User: The target is an archaeal DUF2958 domain-containing protein: MSRKFCDLSSKDLALLPALTFDHSCIGQEIIFMHLYNKKGMNWYLAEYGPISKRFFGFFENKTDGLTSGQCRYEEILAWAKKGPDWEPLIDESWRPVAAGEIPILVEYIKLMILQPDLT
The starting binder is a nanobody: QVQLQESGGGLVQPGGSLRLSCAASGSISSYDNMGWYRQPPGKQREWVATINSEDFTMYADSVKGRFAISRDNAKNTVYLQMNDLKPEDTAVYYCNANTEDSSSWGQGTQVTVSS

Predicted starting complex, target first:
């Protein structure tokens, strides 16, 4: 059974690299962590700021599709308040991999490069 | 912004060992984490290992059990001990260091594993 996102320690999160301003090579960003829930939401997390408590990554849901940017730690945590099927879970099988090698992210990343104002 | 300088790369036979060093121009105790990445010929850069300020470590599956990351705060240096090297470990290895809002990279050191 996968661990819940809320069970991660600040020390676990400190293994992710810092938030940056320059994502011109975003396809080379390593996605260190994948979260999911039973409602089809997915979080692909690349960077974390322990002071600001914000991630940078890619976010997917069935309504809005795929987006990218920053997301607060508490925003992810708050999904559990909608019920057990909404609880963000850690993908224990996940292996860190470049964003440009993840099929669902590849097409979105190509659009970001061609149309940078989408970010 | 700290400057990072890798050293210790070279040519080695399969099954051999190398120790990479990453010397920082400032105190490494102020970083949230440091790590190693590599770029194999013709491929995208890939993550290898990370160590944080409390000595927690994380490794890519392809190197787990063969590579060991460590650090020496007194020398402001991070190490990558590479054992049982394989041809697929051939790459330019980069040192990386992170704070809340800063990411620094070295210029890289070449590791070639060839018979």
């Amino acid at each position: 059974m996968s661990r819940k996102f809320c069970d991660l320690s600040s020390k676990d999160l400190a293994l992710l690299p810092a938030l940056t301003f320059d994502h011109s090579c975003i396809g080379q960003e390593i996605i260190f962590m994948h979260l999911y829930n039973k409602k089809g939401m997915n979080w692909y997390l690349a960077e974390y700021g322990p002071i600001s408590k914000r991630f940078f990554g890619f976010f997917e849901n069935k309504t809005d599709g795929l987006t990218s940017g920053q997301c607060r730690y508490e925003e992810i945590l708050a999904w559990a308040k909608k019920g057990p099927d909404w609880e963000p879970l850690i993908d224990e099988s996940w292996r860190p991999v470049a964003a440009g090698e993840i099929p669902i992210l590849v097409e979105y990343i190509k659009l970001m490069i061609l149309q940078p104002d989408l970010t | 912004q700290v400057q990072l300088q890798e050293s210790g790369g070279g040519l080695v036979q399969p099954g051999g060992s190398l120790r990479l060093s990453c010397a920082a121009s400032g105190s490494i105790s102020s970083y949230d984490n440091m790590g190693w990445y590599r770029q194999p010929p013709g491929k995208q850069r890939e993550w290898v290992a990370t160590i944080n300020s409390e000595d927690f470590t994380m490794y890519a599956d392809s190197v787990k059990g063969r590579f060991a990351i460590s650090r020496d705060n007194a020398k402001n240096t991070v190490y990558l001990q590479m054992n049982d090297l394989k041809p697929e470990d051939t790459a330019v290895y980069y040192c990386n260091a992170n704070t809340e809002d800063s990411s620094s990279w070295g210029q890289g050191t070449q590791v070639t594993v060839s018979s």
What is the site like?

Advisor: It includes the target's helical Lys11, Ala14 and Leu15, the Leu16 to Thr20 loop, strand residues Phe32 and Gly49, and loop residues Pro50 to Ser52, Arg95 and Pro96. All structures and outcomes here are computed predictions, untested by experiment. Numbering is sequential along each chain, without an antibody scheme. Each design is compared with the template, the best so far, initially the starting nanobody, which has no reliable pose.

User: What does N52T in CDR2 do?

Advisor: It underperforms in silico. An amide gives way to a branched hydroxyl side chain, but neither version docks convincingly, so contacts cannot explain why.

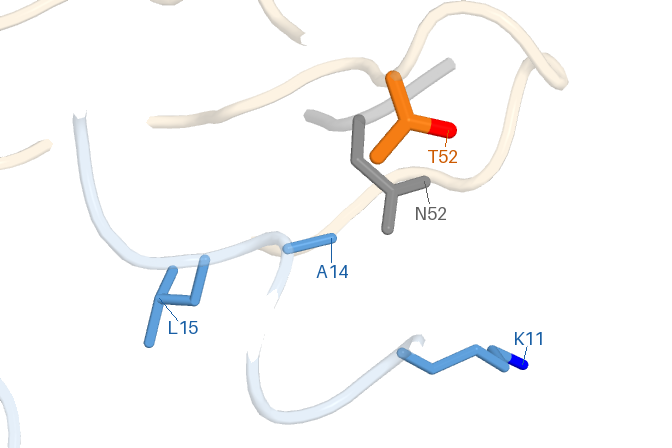
N52T, with the old side chain gray, the new one orange, and target Lys11, Ala14 and Leu15 blue. These views use one predicted model apiece and draw its polar contacts as dashes; the description keeps to bonds found in a majority of the models.

User: And S103L in CDR3?

Advisor: This design also underperforms the template. Leucine adds hydrophobic bulk, with no dependable pose to show where it goes.

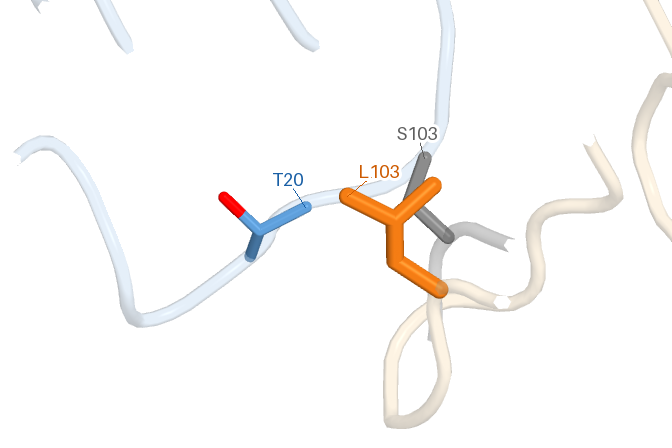
S103L with target Thr20.

User: What about E100D, in the same loop?

Advisor: In silico, it underperforms. The charge stays while the side chain shortens, and the binder's placement remains uncertain.

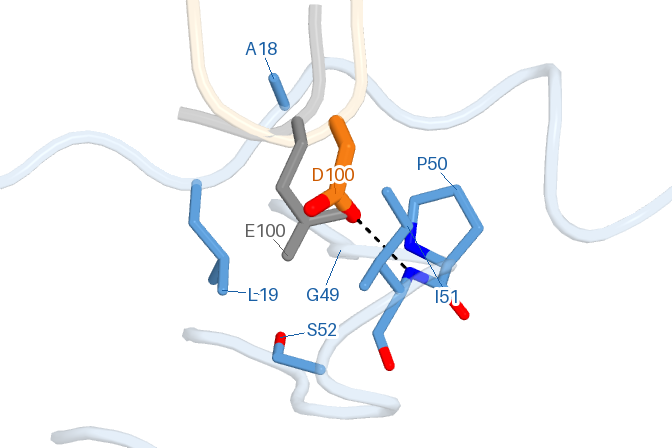
E100D with target Ala18, Leu19 and Gly49 to Ser52.

User: How does N33D+S103A fare?

Advisor: The pair underperforms. CDR1 gains a charge and CDR3 loses a hydroxyl, but their effects cannot be separated.

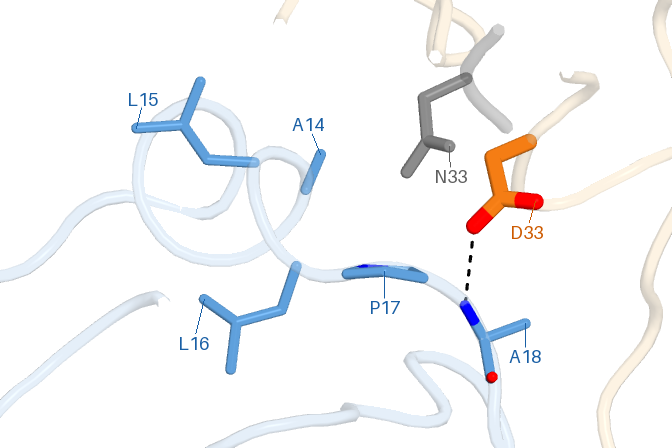
N33D with target Ala14 to Ala18.

User: And N52F+D101N?

Advisor: The template outperforms it in silico. Adding a ring to CDR2 and removing a charge from CDR3 yields no credible pose.

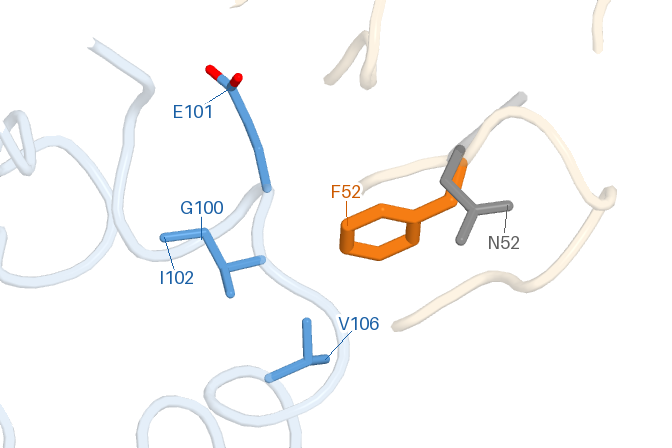
N52F with target Gly100, Glu101, Ile102 and Val106, the old binder overlaid on the new pose.

User: What happens with E54W+E100W?

Advisor: It underperforms. Large aromatics replace acids in CDR2 and CDR3, and the docking stays unresolved.

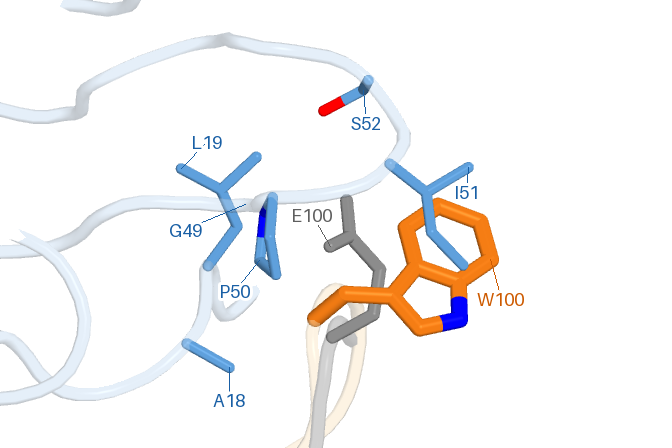
E100W with target Ala18, Leu19 and Gly49 to Ser52.

User: What about N33F?

Advisor: Phenylalanine underperforms asparagine here. CDR1 gives up a hydrogen-bonding amide, though no partner can be assigned to it in this template.

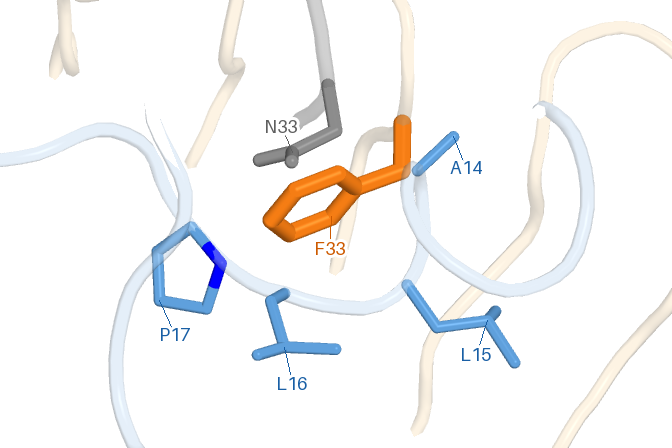
N33F with target Ala14 to Pro17.

User: And N33D+N98W?

Advisor: Together they underperform in silico. An acid enters CDR1 and an indole enters CDR3, with no trustworthy contacts to implicate either.

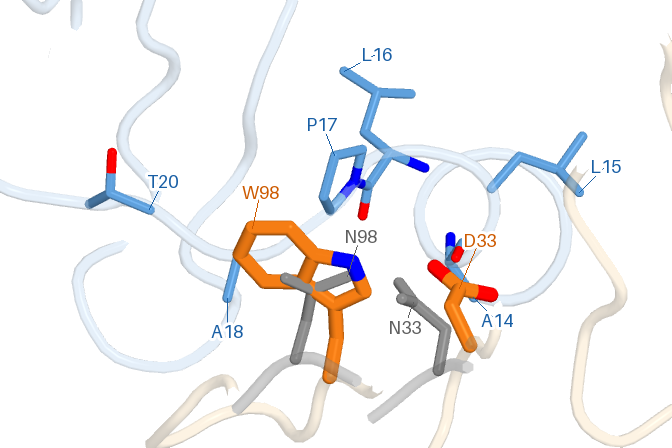
N33D+N98W with target Ala14 to Ala18 and Thr20.

User: What does M58W in CDR2 do?

Advisor: It roughly ties with the template and is not kept. Neither the flexible methionine nor the bulky tryptophan gives a settled pose.

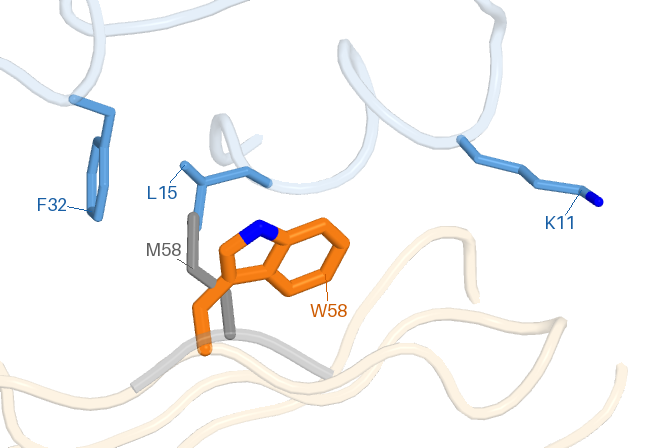
M58W with target Lys11, Leu15 and Phe32.

User: And F56V, also in CDR2?

Advisor: It outperforms the template in silico. Where the phenylalanine version has no clear placement, Val56 rests against Lys11 and Leu15 of the target helix. A compact hydrophobic group may fit beside the leucine and the lysine's carbon chain better than a ring does. This design becomes the template.

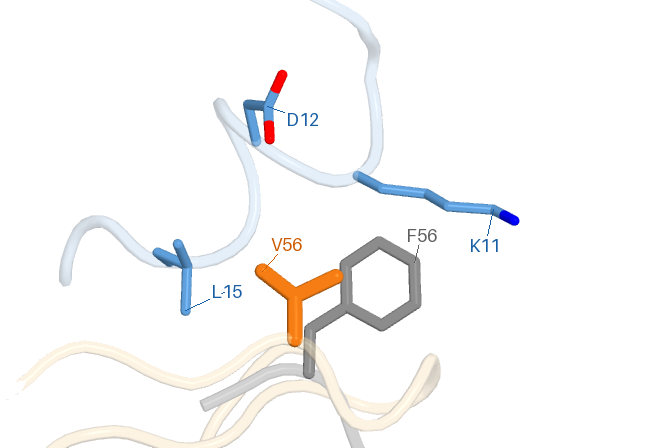
F56V with target Lys11, Asp12 and Leu15.

User: How does T50V fare?

Advisor: It underperforms. The template's Thr50, in CDR2, lies against target Leu15, and with valine the pose becomes uncertain. The two side chains are similar in shape, so the hydroxyl may matter, although no hydrogen bond to the target accounts for that.

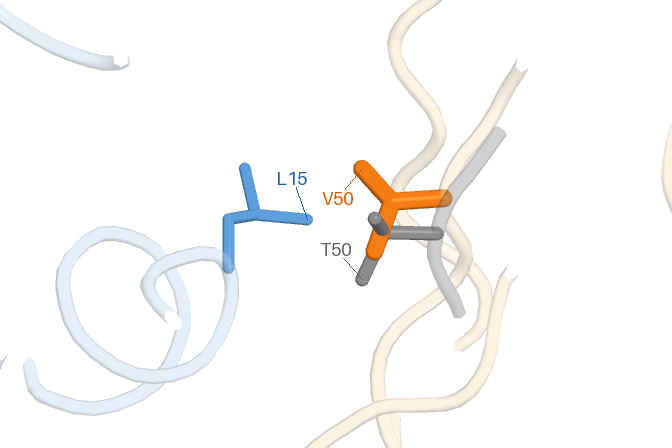
T50V with target Leu15.

User: What about N33F on this template?

Advisor: It underperforms by a wide margin in silico. Binder Asn33 touches target Leu15 and hydrogen-bonds to the backbone of Ala14, Leu15 and Leu16. A phenyl ring cannot make those bonds, which probably explains why no reliable pose remains.

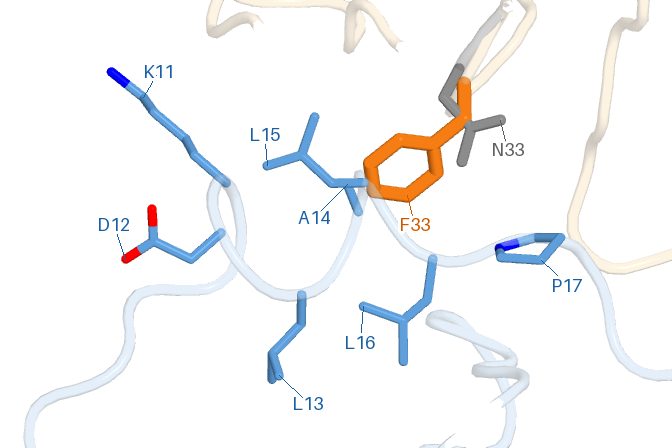
N33F overlaid on the earlier design's pose, with target Lys11 to Pro17.

User: And D32L+N98Q?

Advisor: The template far outperforms this pair. Binder Asp32 meets target Pro50, while Asn98 sits against target Pro17 and Ala18. The mutant has no clear placement. The longer glutamine might crowd that loop, but the leucine could equally be responsible.

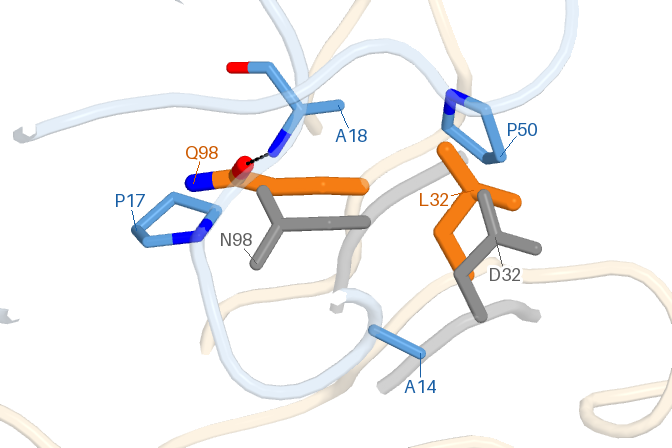
D32L+N98Q with target Ala14, Pro17, Ala18 and Pro50.

User: What does N33I+E100R do?

Advisor: It underperforms heavily in silico. Binder Glu100 pairs backbone to backbone with target Leu19, lies against Gly49 and Ile51, and hydrogen-bonds to Ser52 and the backbone of Ile51 and Ser52. Arginine reverses its charge, isoleucine removes Asn33's amide, and the defined pose is lost. Either mutation could disrupt the bonds to the target backbone.

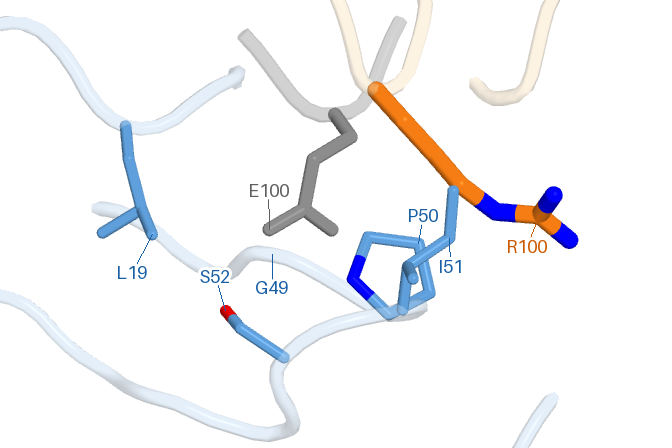
E100R overlaid on the earlier design's pose, with target Leu19 and Gly49 to Ser52.

User: And N98E alone?

Advisor: This mutation greatly underperforms too. Asn98's contact with target Pro17 and Ala18 gives way to uncertain docking. Extra length, or a charge beside those nonpolar residues, may be poorly tolerated.

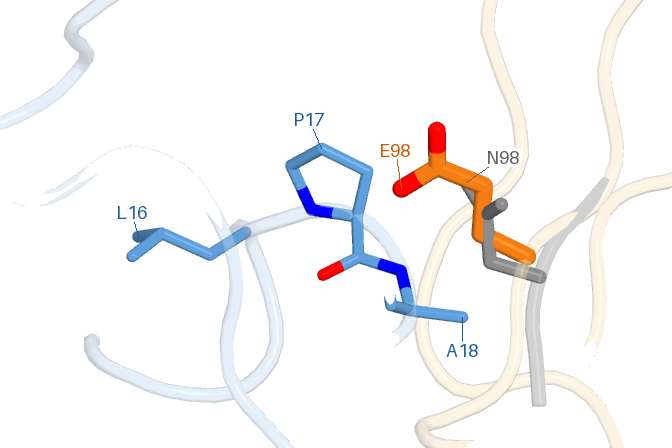
N98E overlaid on the earlier design's pose, with target Leu16, Pro17 and Ala18.

User: How about M58F?

Advisor: In silico, it underperforms badly. Binder Met58 nestles against target Leu15 and Phe32, whereas the mutant has no dependable pose. A flexible chain may fit there better than a rigid ring. The earlier tie for tryptophan comes from a template with no settled pose to lose.

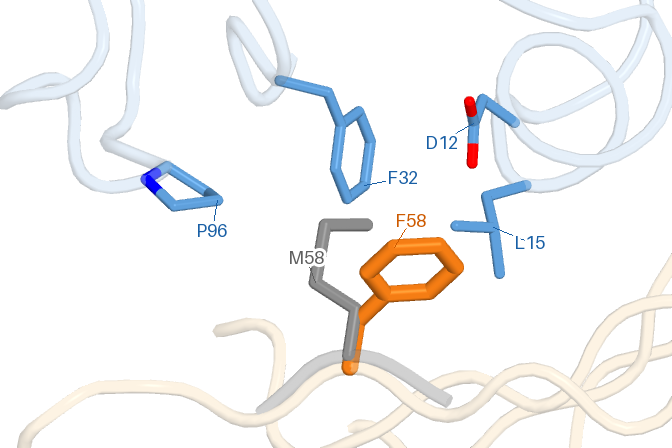
M58F overlaid on the earlier design's pose, with target Asp12, Leu15, Phe32 and Pro96.

User: What does D32Y do?

Advisor: It outperforms the template by a large margin in silico. Both aspartate and tyrosine at this CDR1 position contact target Pro50, so the partner is unchanged. Aromatic faces often stack well on proline, which plausibly makes tyrosine a better match than a carboxylate. The template now carries D32Y+F56V.

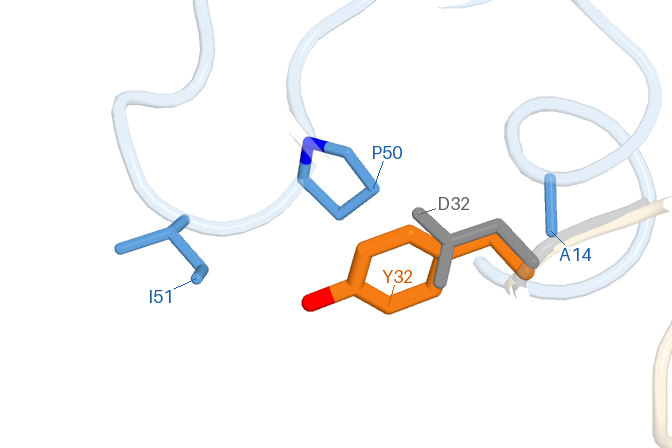
D32Y with target Ala14, Pro50 and Ile51.

User: And Y32H+T57F?

Advisor: This design outperforms the template in silico and replaces it. His32 keeps a ring against target Pro50, while Phe57 in CDR2 only grazes target Leu15, as threonine does. The contacts do not explain the gain, and neither mutation can be credited alone.

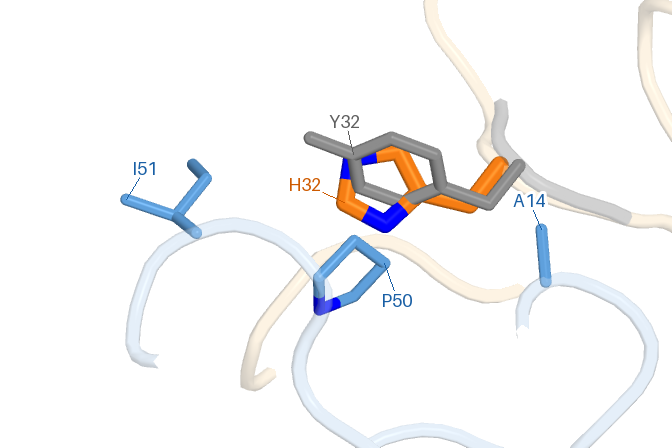
Y32H with target Ala14, Pro50 and Ile51.

User: Which design is best overall?

Advisor: The one carrying D32H+F56V+T57F relative to the start: QVQLQESGGGLVQPGGSLRLSCAASGSISSYHNMGWYRQPPGKQREWVATINSEDVFMYADSVKGRFAISRDNAKNTVYLQMNDLKPEDTAVYYCNANTEDSSSWGQGTQVTVSS

It far outperforms the starting nanobody in silico, though its interface is predicted with only moderate confidence.

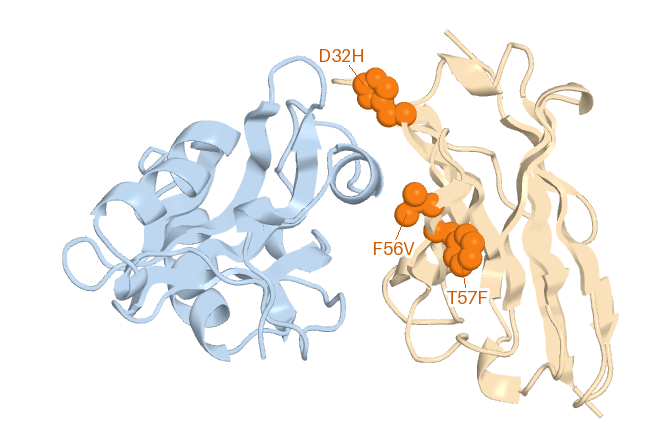
The final complex, with the target pale blue, the binder pale orange, and side chains that differ from the start as orange spheres.

User: What does this target want from a binder?

Advisor: The predictions favor compact or flexible side chains around target Leu15: Val56, which also meets Lys11, Thr50, and Met58, which also reaches Phe32. Against target Pro50, they favor a ring at binder position 32, either tyrosine or, alongside Phe57, histidine.

They also favor polar groups that can hydrogen-bond to the target backbone. In the final model, binder Asn33 bonds to Ala14 and Leu16, Asn52 to Lys11, Asn98 to Ala18, and Glu100 to Ile51 and Ser52 and, through its own backbone, Leu19.

Other modelled contacts are never probed individually. Binder Glu54 lies against target Lys11, framework Trp47 covers target Phe32 and Pro96, and framework Asp61 forms a salt bridge with target Arg95.

The predictions argue against phenylalanine at binder positions 33, 56 and 58, valine at 50 and glutamate at 98. Every design replacing Asn52 or Glu100 also underperforms, though that evidence comes from paired mutations or from a template without a reliable pose.